# Mutations in an antibody Fv modelled against a DUF2442 protein

The target is a DUF2442 domain-containing protein from Bacteroidota.

Target sequence: MNTLNKETDKKSNDSIDRLIFEQKLRIKTLHIDKDLDLLLLIFNNGNVLKVKLSDYPRLKEADNSQLLDWQLINGGVGIHWGSLDEDLSLKGFIKTSALNKMMRNLMGQDNDESFVV

Starting Fv, numbered sequentially along each chain: VH: DVQLQESGPSLVKPSQTLSLTCSVTGDSISNKVWSWIRKFPGNRLEYMGYVLTPRYLFYNPSLKSRISITRDTSKNQYYLDLNSVTTEDTATYYCANLALGYWGQGTLVTVSA VL: DIVLTQSPATLSVTPGNSVSLSCRASQSVYDDFHWYQQKSHESPRLLIKYVDTRVSGIPSRFRGRGRGTRFRLSINSVETEDFGMYFCQQGVELPDTFGGGTKLEIK

A model of the two together, with the target as the first chain:
Amino acid sequence: MNTLNKETDKKSNDSIDRLIFEQKLRIKTLHIDKDLDLLLLIFNNGNVLKVKLSDYPRLKEADNSQLLDWQLINGGVGIHWGSLDEDLSLKGFIKTSALNKMMRNLMGQDNDESFVV
Amino acid sequence: DVQLQESGPSLVKPSQTLSLTCSVTGDSISNKVWSWIRKFPGNRLEYMGYVLTPRYLFYNPSLKSRISITRDTSKNQYYLDLNSVTTEDTATYYCANLALGYWGQGTLVTVSA
Amino acid sequence: DIVLTQSPATLSVTPGNSVSLSCRASQSVYDDFHWYQQKSHESPRLLIKYVDTRVSGIPSRFRGRGRGTRFRLSINSVETEDFGMYFCQQGVELPDTFGGGTKLEIK
């Protein structure tokens, strides 16, 4: 069980690691729209990832001034929210977005626009 | 082939609004970041801003509230409005998608009385 | 804003010789660093993206290197079509910024 899960995670991490470290994918900037439950990531390659704020408990509970208090980590491998003491990684966003799309597909819900390559 | 083409007046008087259009062919402007960049006499390049949607955009703080970048997806065009221009706004203006390396041919706008 | 400082401002070179252009950033730009060429009356042309990756169609005599705050563009055996302006650009922090340029001219 653990070995299979470890091997599956390893292959997924290797593919995402390649995207980030070999293809040099980075978060360039972001937009936050609390009314639309949206964290919109703009990448250095021009692609956009839509993320639900409500998938992240500390972001869900934050007010607008706290949400706007963000800084990119290491040129866009992550985001730090100083007022929330919250760090979220680019790798984590990609993994969560891919998992959410897979779960929605398995449940017959085919309206996921949260990941754009 | 993606092509960008700037259009608009080549001469604008001080205190007026400089208004330019970028026409994009070969790809949809939807869900992509589209920018305006200008080159001053003396070869200094300045990033002016981008539009993704009317709600999600960026303006260079150096332009403060003078700049507006808008789009019309039905015409596959995006626009620059720069208010209250002075002779210091004389430059060649480019529309661009920097991530993909696409640039328009540029249009010289002169601000002169 | 991140300041990019290019040096030298002008390089005079005889075709066939090699040159190196420098760009220094006021803070780390990581790998989000690019080189452009601009000839008279033309738009900027992306040569090298992400420090060292040549854009399709760019001759192998163009080579980029560097990391963090210090970057170089090398042109081996300069050809007559290489004369013009060269700009560096960072994209790690908005607003994107450009260097002041290096003019490559015939000696």

All structures and binding outcomes here are computational estimates, and none has been measured.

## Mutant 1

VH Y50S, L52Y and Y56D alter CDR-H2 of the starting Fv, the initial reference. VH Tyr50 lies against target Thr29 and Ile42 and hydrogen-bonds to His31, while VH Leu52 touches target Leu40, Ile42 and Val48. VH Tyr56 covers target His31, Asp33, Leu38 and Leu40, hydrogen-bonding to Asp33.

The mutant ranks far worse, and no reliable complex emerges. Losing two rings and placing a carboxylate near target Asp33 probably suits this largely hydrophobic surface poorly.

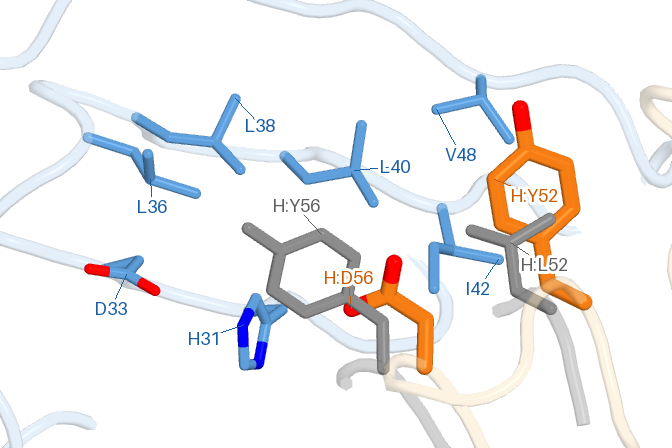
VH Y56D and L52Y near target His31, Asp33, Leu40 and Ile42, with old side chains gray, new ones orange and target residues blue. These views use one predicted model apiece and draw its polar contacts as dashes; only those that persist from model to model count as bonds in the text.

## Mutant 2

VH V33L changes a contact with target Ile42, and VL L94F one with target Lys28 and Thr29. VL Y50W replaces a tyrosine that touches and hydrogen-bonds to target Lys24 and Asn44.

Together they are predicted to diminish binding greatly. All three keep their neighbors and VL Asp31 gains a salt bridge to target Lys24, but the tyrosine's hydrogen bonds and some CDR-H2 packing disappear. The added bulk may shift the Fv.

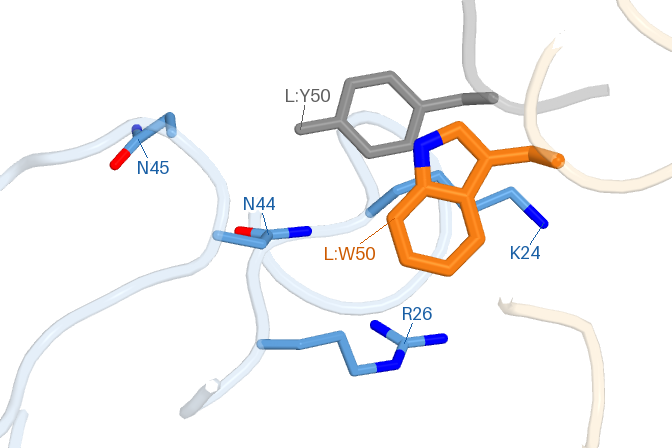
VL Y50W beside target Lys24 and Asn44.

## Mutant 3

VH Y56F removes the hydroxyl from the ring bonded to target Asp33. VH A99K and VL V92L enlarge residues touching target Asn45 and Gly75, respectively.

The combination is expected to reduce affinity sharply. Its pose is uncertain; the missing hydroxyl or a crowded lysine could be responsible.

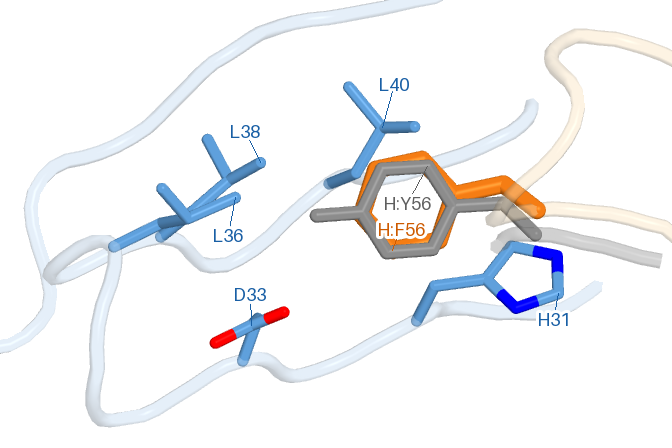
VH Y56F near target His31, Asp33 and Leu40.

## Mutant 4

VL Y30V, D31S and Y50F replace, respectively, a ring against target Asn74 and Gly75, an aspartate against target Lys24, and the tyrosine bonded to target Lys24 and Asn44.

This set ranks worse. VL Ser31 and Phe50 retain their packing, but the hydrogen bonds are absent and VL Val30 only grazes the target. Valine may be too short to cover that loop.

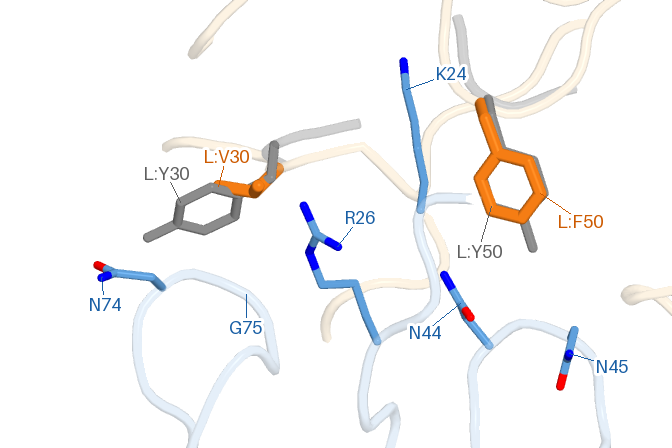
VL Y50F and Y30V with target Lys24, Asn44, Asn74 and Gly75.

## Mutant 5

VH L57T changes a marginal neighbor of target His31. VL Y30R replaces the ring on target Asn74 and Gly75, and VL L94P the leucine on target Lys28 and Thr29.

These mutations are predicted to be very harmful. The Fv cannot be placed confidently, perhaps because proline distorts CDR-L3.

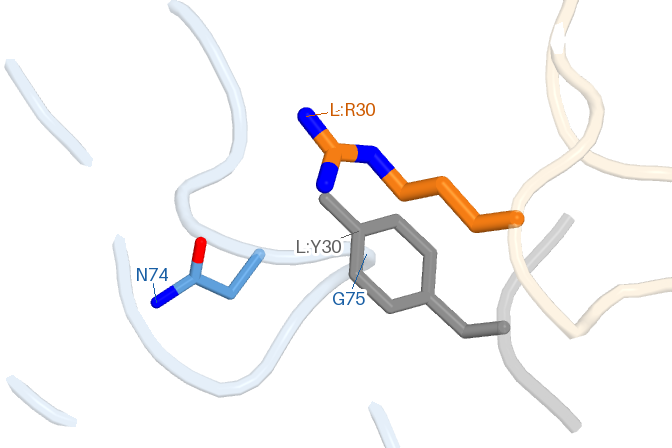
VL Y30R beside target Asn74 and Gly75.

## Mutant 6

VH Y50E puts a charge where tyrosine meets target Thr29, His31 and Ile42. VL Y30W enlarges the ring on target Asn74 and Gly75, and VL L94P recurs beside target Lys28.

Predicted binding falls steeply, with no dependable pose. Burying glutamate against isoleucine is plausibly costly, and the proline remains suspect.

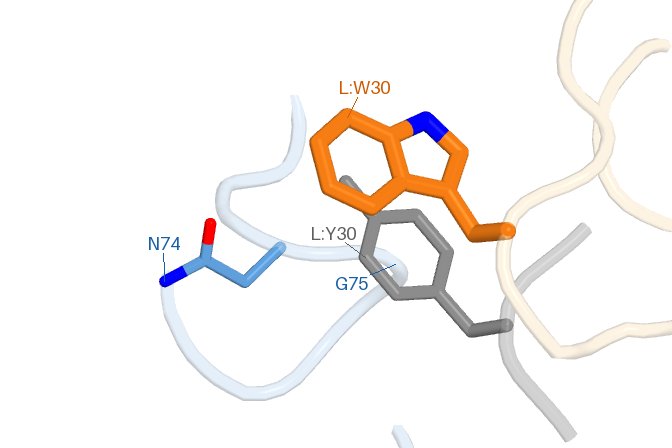
VL Y30W beside target Asn74 and Gly75.

## Mutant 7

VH Y56R replaces the ring spanning target His31, Asp33, Leu38 and Leu40. VL D31V and L94K alter neighbors of target Lys24 and Lys28, respectively.

The result ranks far worse and leaves the geometry unresolved. Removing an acid and adding a base near two target lysines probably worsens the charge match.

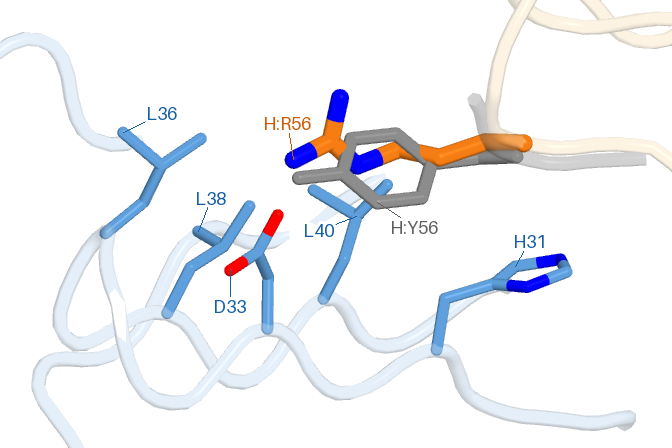
VH Y56R near target His31, Asp33 and Leu38.

## Mutant 8

VH L52M changes the leucine on target Leu40, Ile42 and Val48, and VH R55K the salt-bridge partner of target Asp33. VL Y30N removes the ring on target Asn74 and Gly75.

A large loss of affinity is expected. Both VH replacements keep their contacts, although VH Tyr56 stops packing against target Asp33. VL Asn30 hydrogen-bonds to the backbone of target Asn74, which may be a poor exchange for aromatic packing.

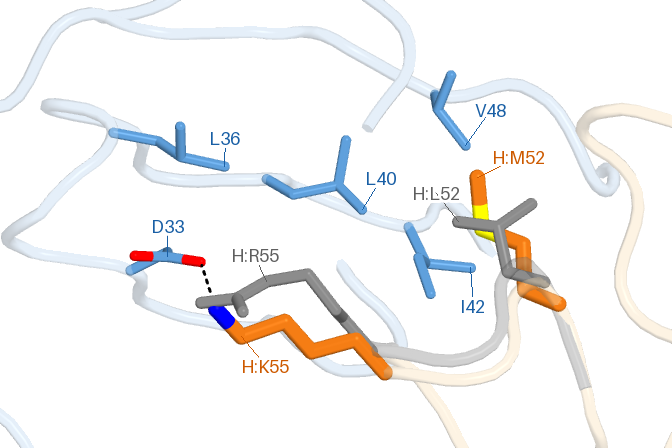
VH L52M and R55K with target Asp33, Leu40, Ile42 and Val48.

## Mutant 9

VH Y56R again replaces the ring over target His31 and Asp33. VL D52A removes a salt bridge to target Lys24, and VL L94G the side chain on target Lys28 and Thr29.

This trio is predicted to diminish binding severely. No trustworthy pose results, possibly because three separate patches are disturbed at once.

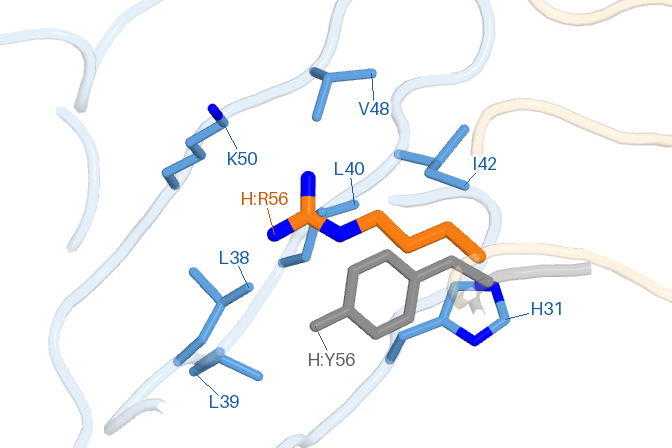
VH Y56R, laid onto the reference pose, near target His31, Leu38 and Leu40.

## Mutant 10

VH L52I moves a branch point beside target Leu40, Ile42 and Val48, and VH L100I does so at a faint contact with target Asn45. VL D31A trims the aspartate against target Lys24.

Despite these modest changes, the mutant ranks far worse. No reliable contacts are available to explain why.

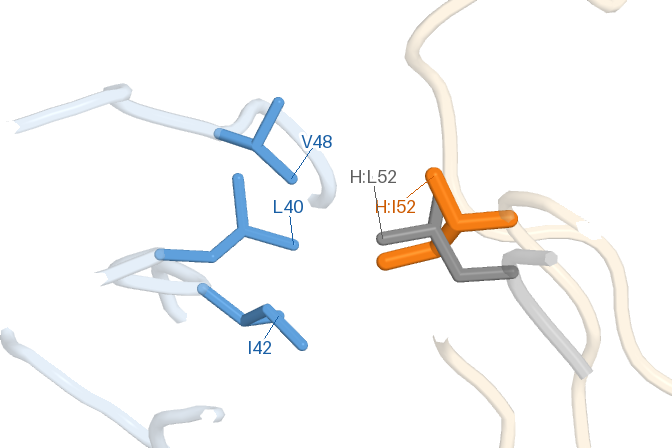
VH L52I beside target Leu40, Ile42 and Val48.

## Mutant 11

VH Y50Q replaces the ring on target Thr29, His31 and Ile42, and VL Y30Q the one on target Asn74 and Gly75. VH L57S shortens a residue grazing target His31.

Affinity is expected to drop markedly, and the binding mode is unclear. Flexible glutamines probably cannot replace two flat packing surfaces.

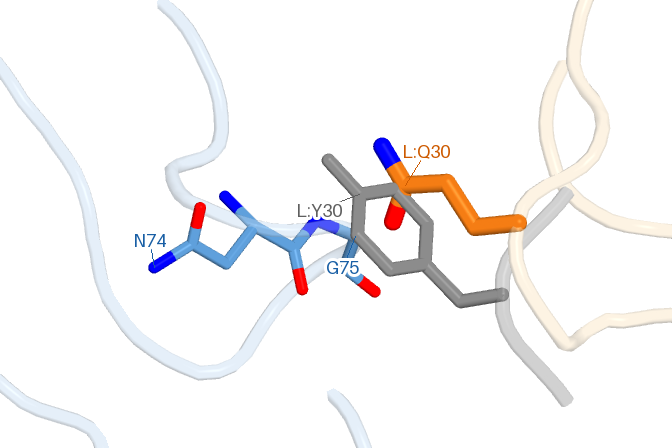
VL Y30Q beside target Asn74 and Gly75.

## Mutant 12

VL D31S and Y50L change two neighbors of target Lys24, the latter also bonded to target Asn44. VL D96F replaces the salt-bridge partner of target Lys28.

The set is predicted to be very harmful. VL Ser31 hardly reaches the target, VL Leu50 keeps only target Lys24, and VL Phe96 contacts target Lys28 while VL Leu94 no longer does. Leaving that lysine without its countercharge is a likely cost.

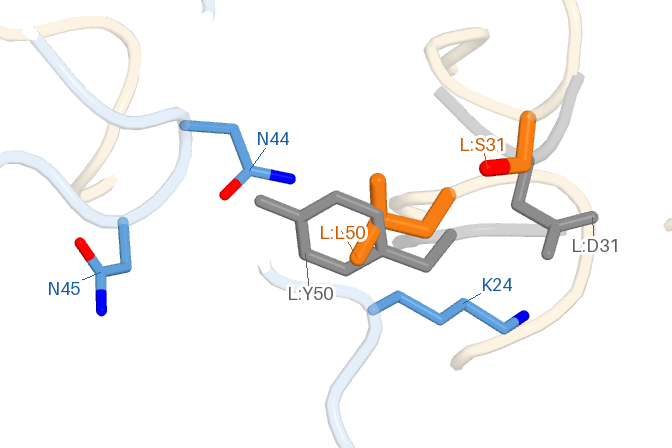
VL Y50L and D31S near target Lys24 and Asn44.

## Mutant 13

VH T53S alters a residue without a stable target contact. VL D32E lengthens an acid that scarcely reaches target Asn44, and VL V92L enlarges the residue on target Gly75.

These mutations are predicted to boost binding, and all three enter the reference. VL Glu32 now touches and hydrogen-bonds to target Asn44, VL Leu92 stays on target Gly75, and VL Asp31 forms a salt bridge with target Lys24. Packing is lost between VH Leu52 and target Leu40, and between VL Tyr50 and target Lys24. Glutamate's extra reach is a plausible contributor, though it is not tested alone.

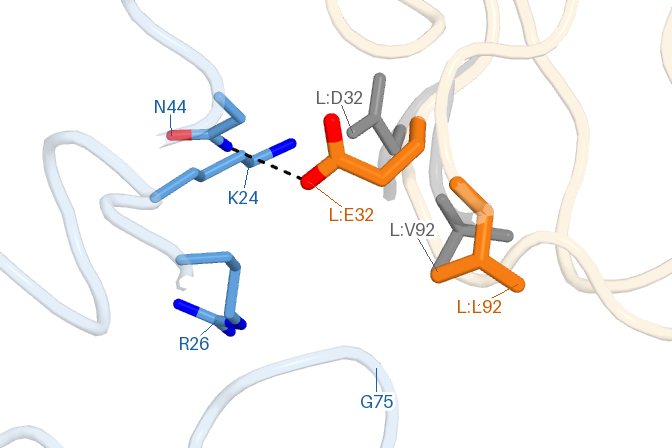
VL V92L and D32E with target Lys24, Asn44 and Gly75.

## Mutant 14

VH L100M changes a faint contact with target Asn45. VL Y30H shrinks the ring on target Asn74 and Gly75, and VL D31P removes the new salt bridge to target Lys24.

The mutant ranks worse than the updated reference. VH Met100 remains peripheral, VL His30 has no lasting contact, and VL Pro31 rests against target Lys24 and Arg26. That packing apparently cannot offset the lost ring contact and charge pair.

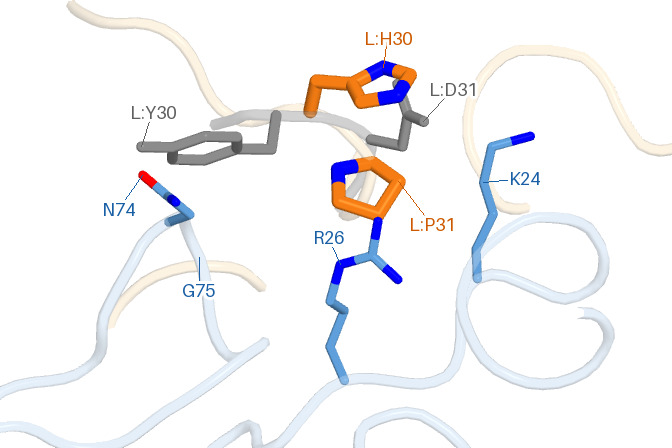
VL D31P and Y30H with target Lys24, Arg26, Asn74 and Gly75.

## Mutant 15

VH N31G removes a side chain at a marginal contact with target Val48. VH G101D and VL E93Q alter positions with no persistent target partner.

The combination is expected to enhance affinity and becomes the reference. None of the three gains a contact, but VH Leu98 now lies against target Lys28 and Gly46. VL Tyr50 regains packing with target Lys24 and still bonds to target Asn44, though no longer to its backbone, while VH Leu52 leaves target Ile42. The benefit may come indirectly, through loop shape.

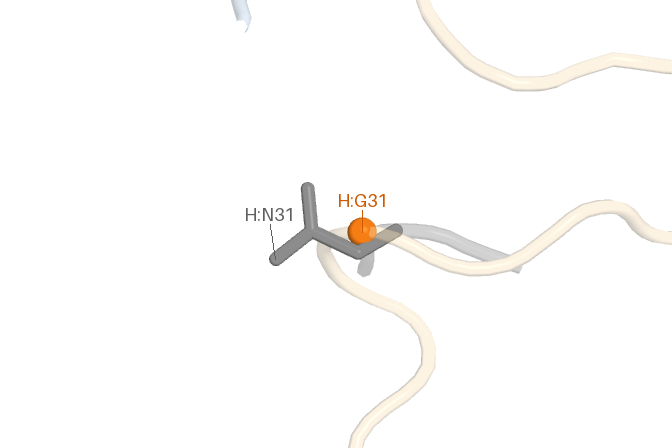
VH N31G, with no target residue close enough to draw.

## Mutant 16

VH V33G removes the side chain on target Ile42, and VH L98R changes the leucine on target Lys28 and Gly46. VL Y50R replaces the tyrosine on target Lys24 and Asn44.

Binding is predicted to diminish greatly. VH Gly33 loses contact, VH Arg98 sits close to target Lys28, and VL Arg50 touches only target Lys24. Repulsion between positive charges probably compounds the lost packing.

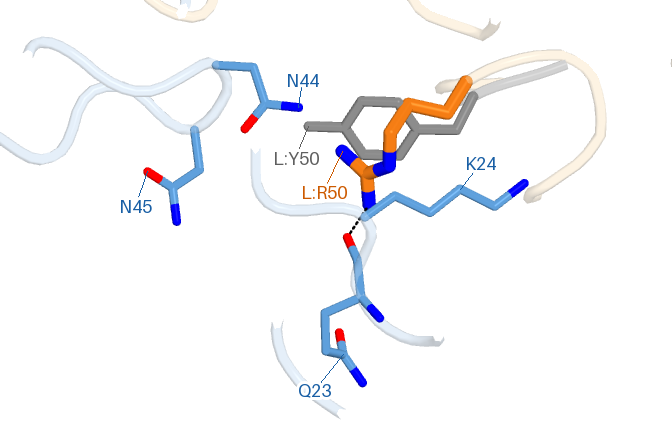
VL Y50R near target Lys24 and Asn44.

## Mutant 17

VH L57M alters the slight contact with target His31. VL Y50H replaces the ring on target Lys24 and Asn44, and VL L94I the leucine on target Lys28 and Thr29.

The set is predicted to be harmless, ranking about the same, and is not carried forward. VH Met57 stays marginal, VL His50 keeps only target Lys24, and VL Ile94 just brushes target Thr29. The lost contacts thus seem dispensable in this background.

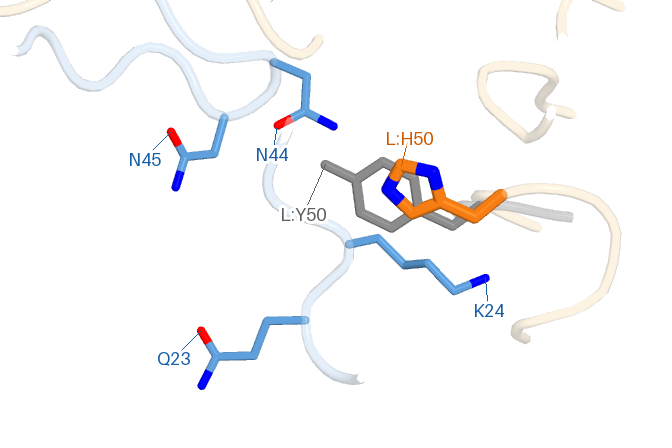
VL Y50H near target Lys24 and Asn44.

## Mutant 18

VH Y50Q replaces the ring on target Thr29, His31 and Ile42, and VH L98E the leucine on target Lys28 and Gly46. VL Y50M replaces the ring on target Lys24 and Asn44.

This mutant ranks far worse and yields no convincing complex. Any attraction between glutamate and target Lys28 presumably fails to repay the lost packing.

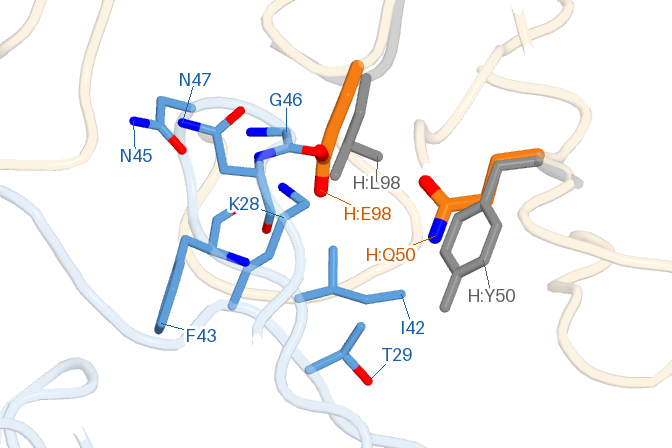
VH L98E and Y50Q, laid onto the reference pose, near target Lys28, Thr29, Ile42 and Gly46.

## Final design and target preferences

Mutant 15 is the best design and ranks far better than the start. It carries VH N31G, T53S and G101D with VL D32E, V92L and E93Q.

Final Fv: VH: DVQLQESGPSLVKPSQTLSLTCSVTGDSISGKVWSWIRKFPGNRLEYMGYVLSPRYLFYNPSLKSRISITRDTSKNQYYLDLNSVTTEDTATYYCANLALDYWGQGTLVTVSA VL: DIVLTQSPATLSVTPGNSVSLSCRASQSVYDEFHWYQQKSHESPRLLIKYVDTRVSGIPSRFRGRGRGTRFRLSINSVETEDFGMYFCQQGLQLPDTFGGGTKLEIK

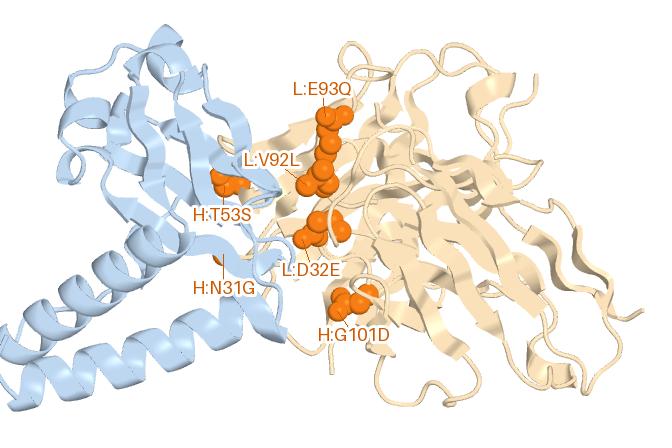
The final complex, with the target pale blue, the binder pale orange and side chains that differ from the start as orange spheres.

Because mutations always come in threes, preferences at single positions are inferences. Over the target's strands, the predictions favor hydrogen-bonding aromatics, VH Tyr50 and Tyr56, facing target His31 and Asp33. Aliphatic VH Val33, Leu52 and Leu98 cover target Ile42, Val48 and Gly46, respectively, while VL Tyr30 and Leu92 cover the loop at target Gly75.

The predictions also favor complementary polar partners: VH Arg55 for target Asp33, VL Asp31 for target Lys24, VL Asp96 for target Lys28, and the longer VL Glu32 for target Asn44. VL position 50 appears to accept tyrosine or histidine, and VL position 94 leucine or isoleucine. The predictions disfavor combinations that replace VH Tyr50, VH Tyr56 or VL Tyr30, remove the acids facing the target's lysines, bring positive charge near those lysines, or put proline in the contacting VL loops.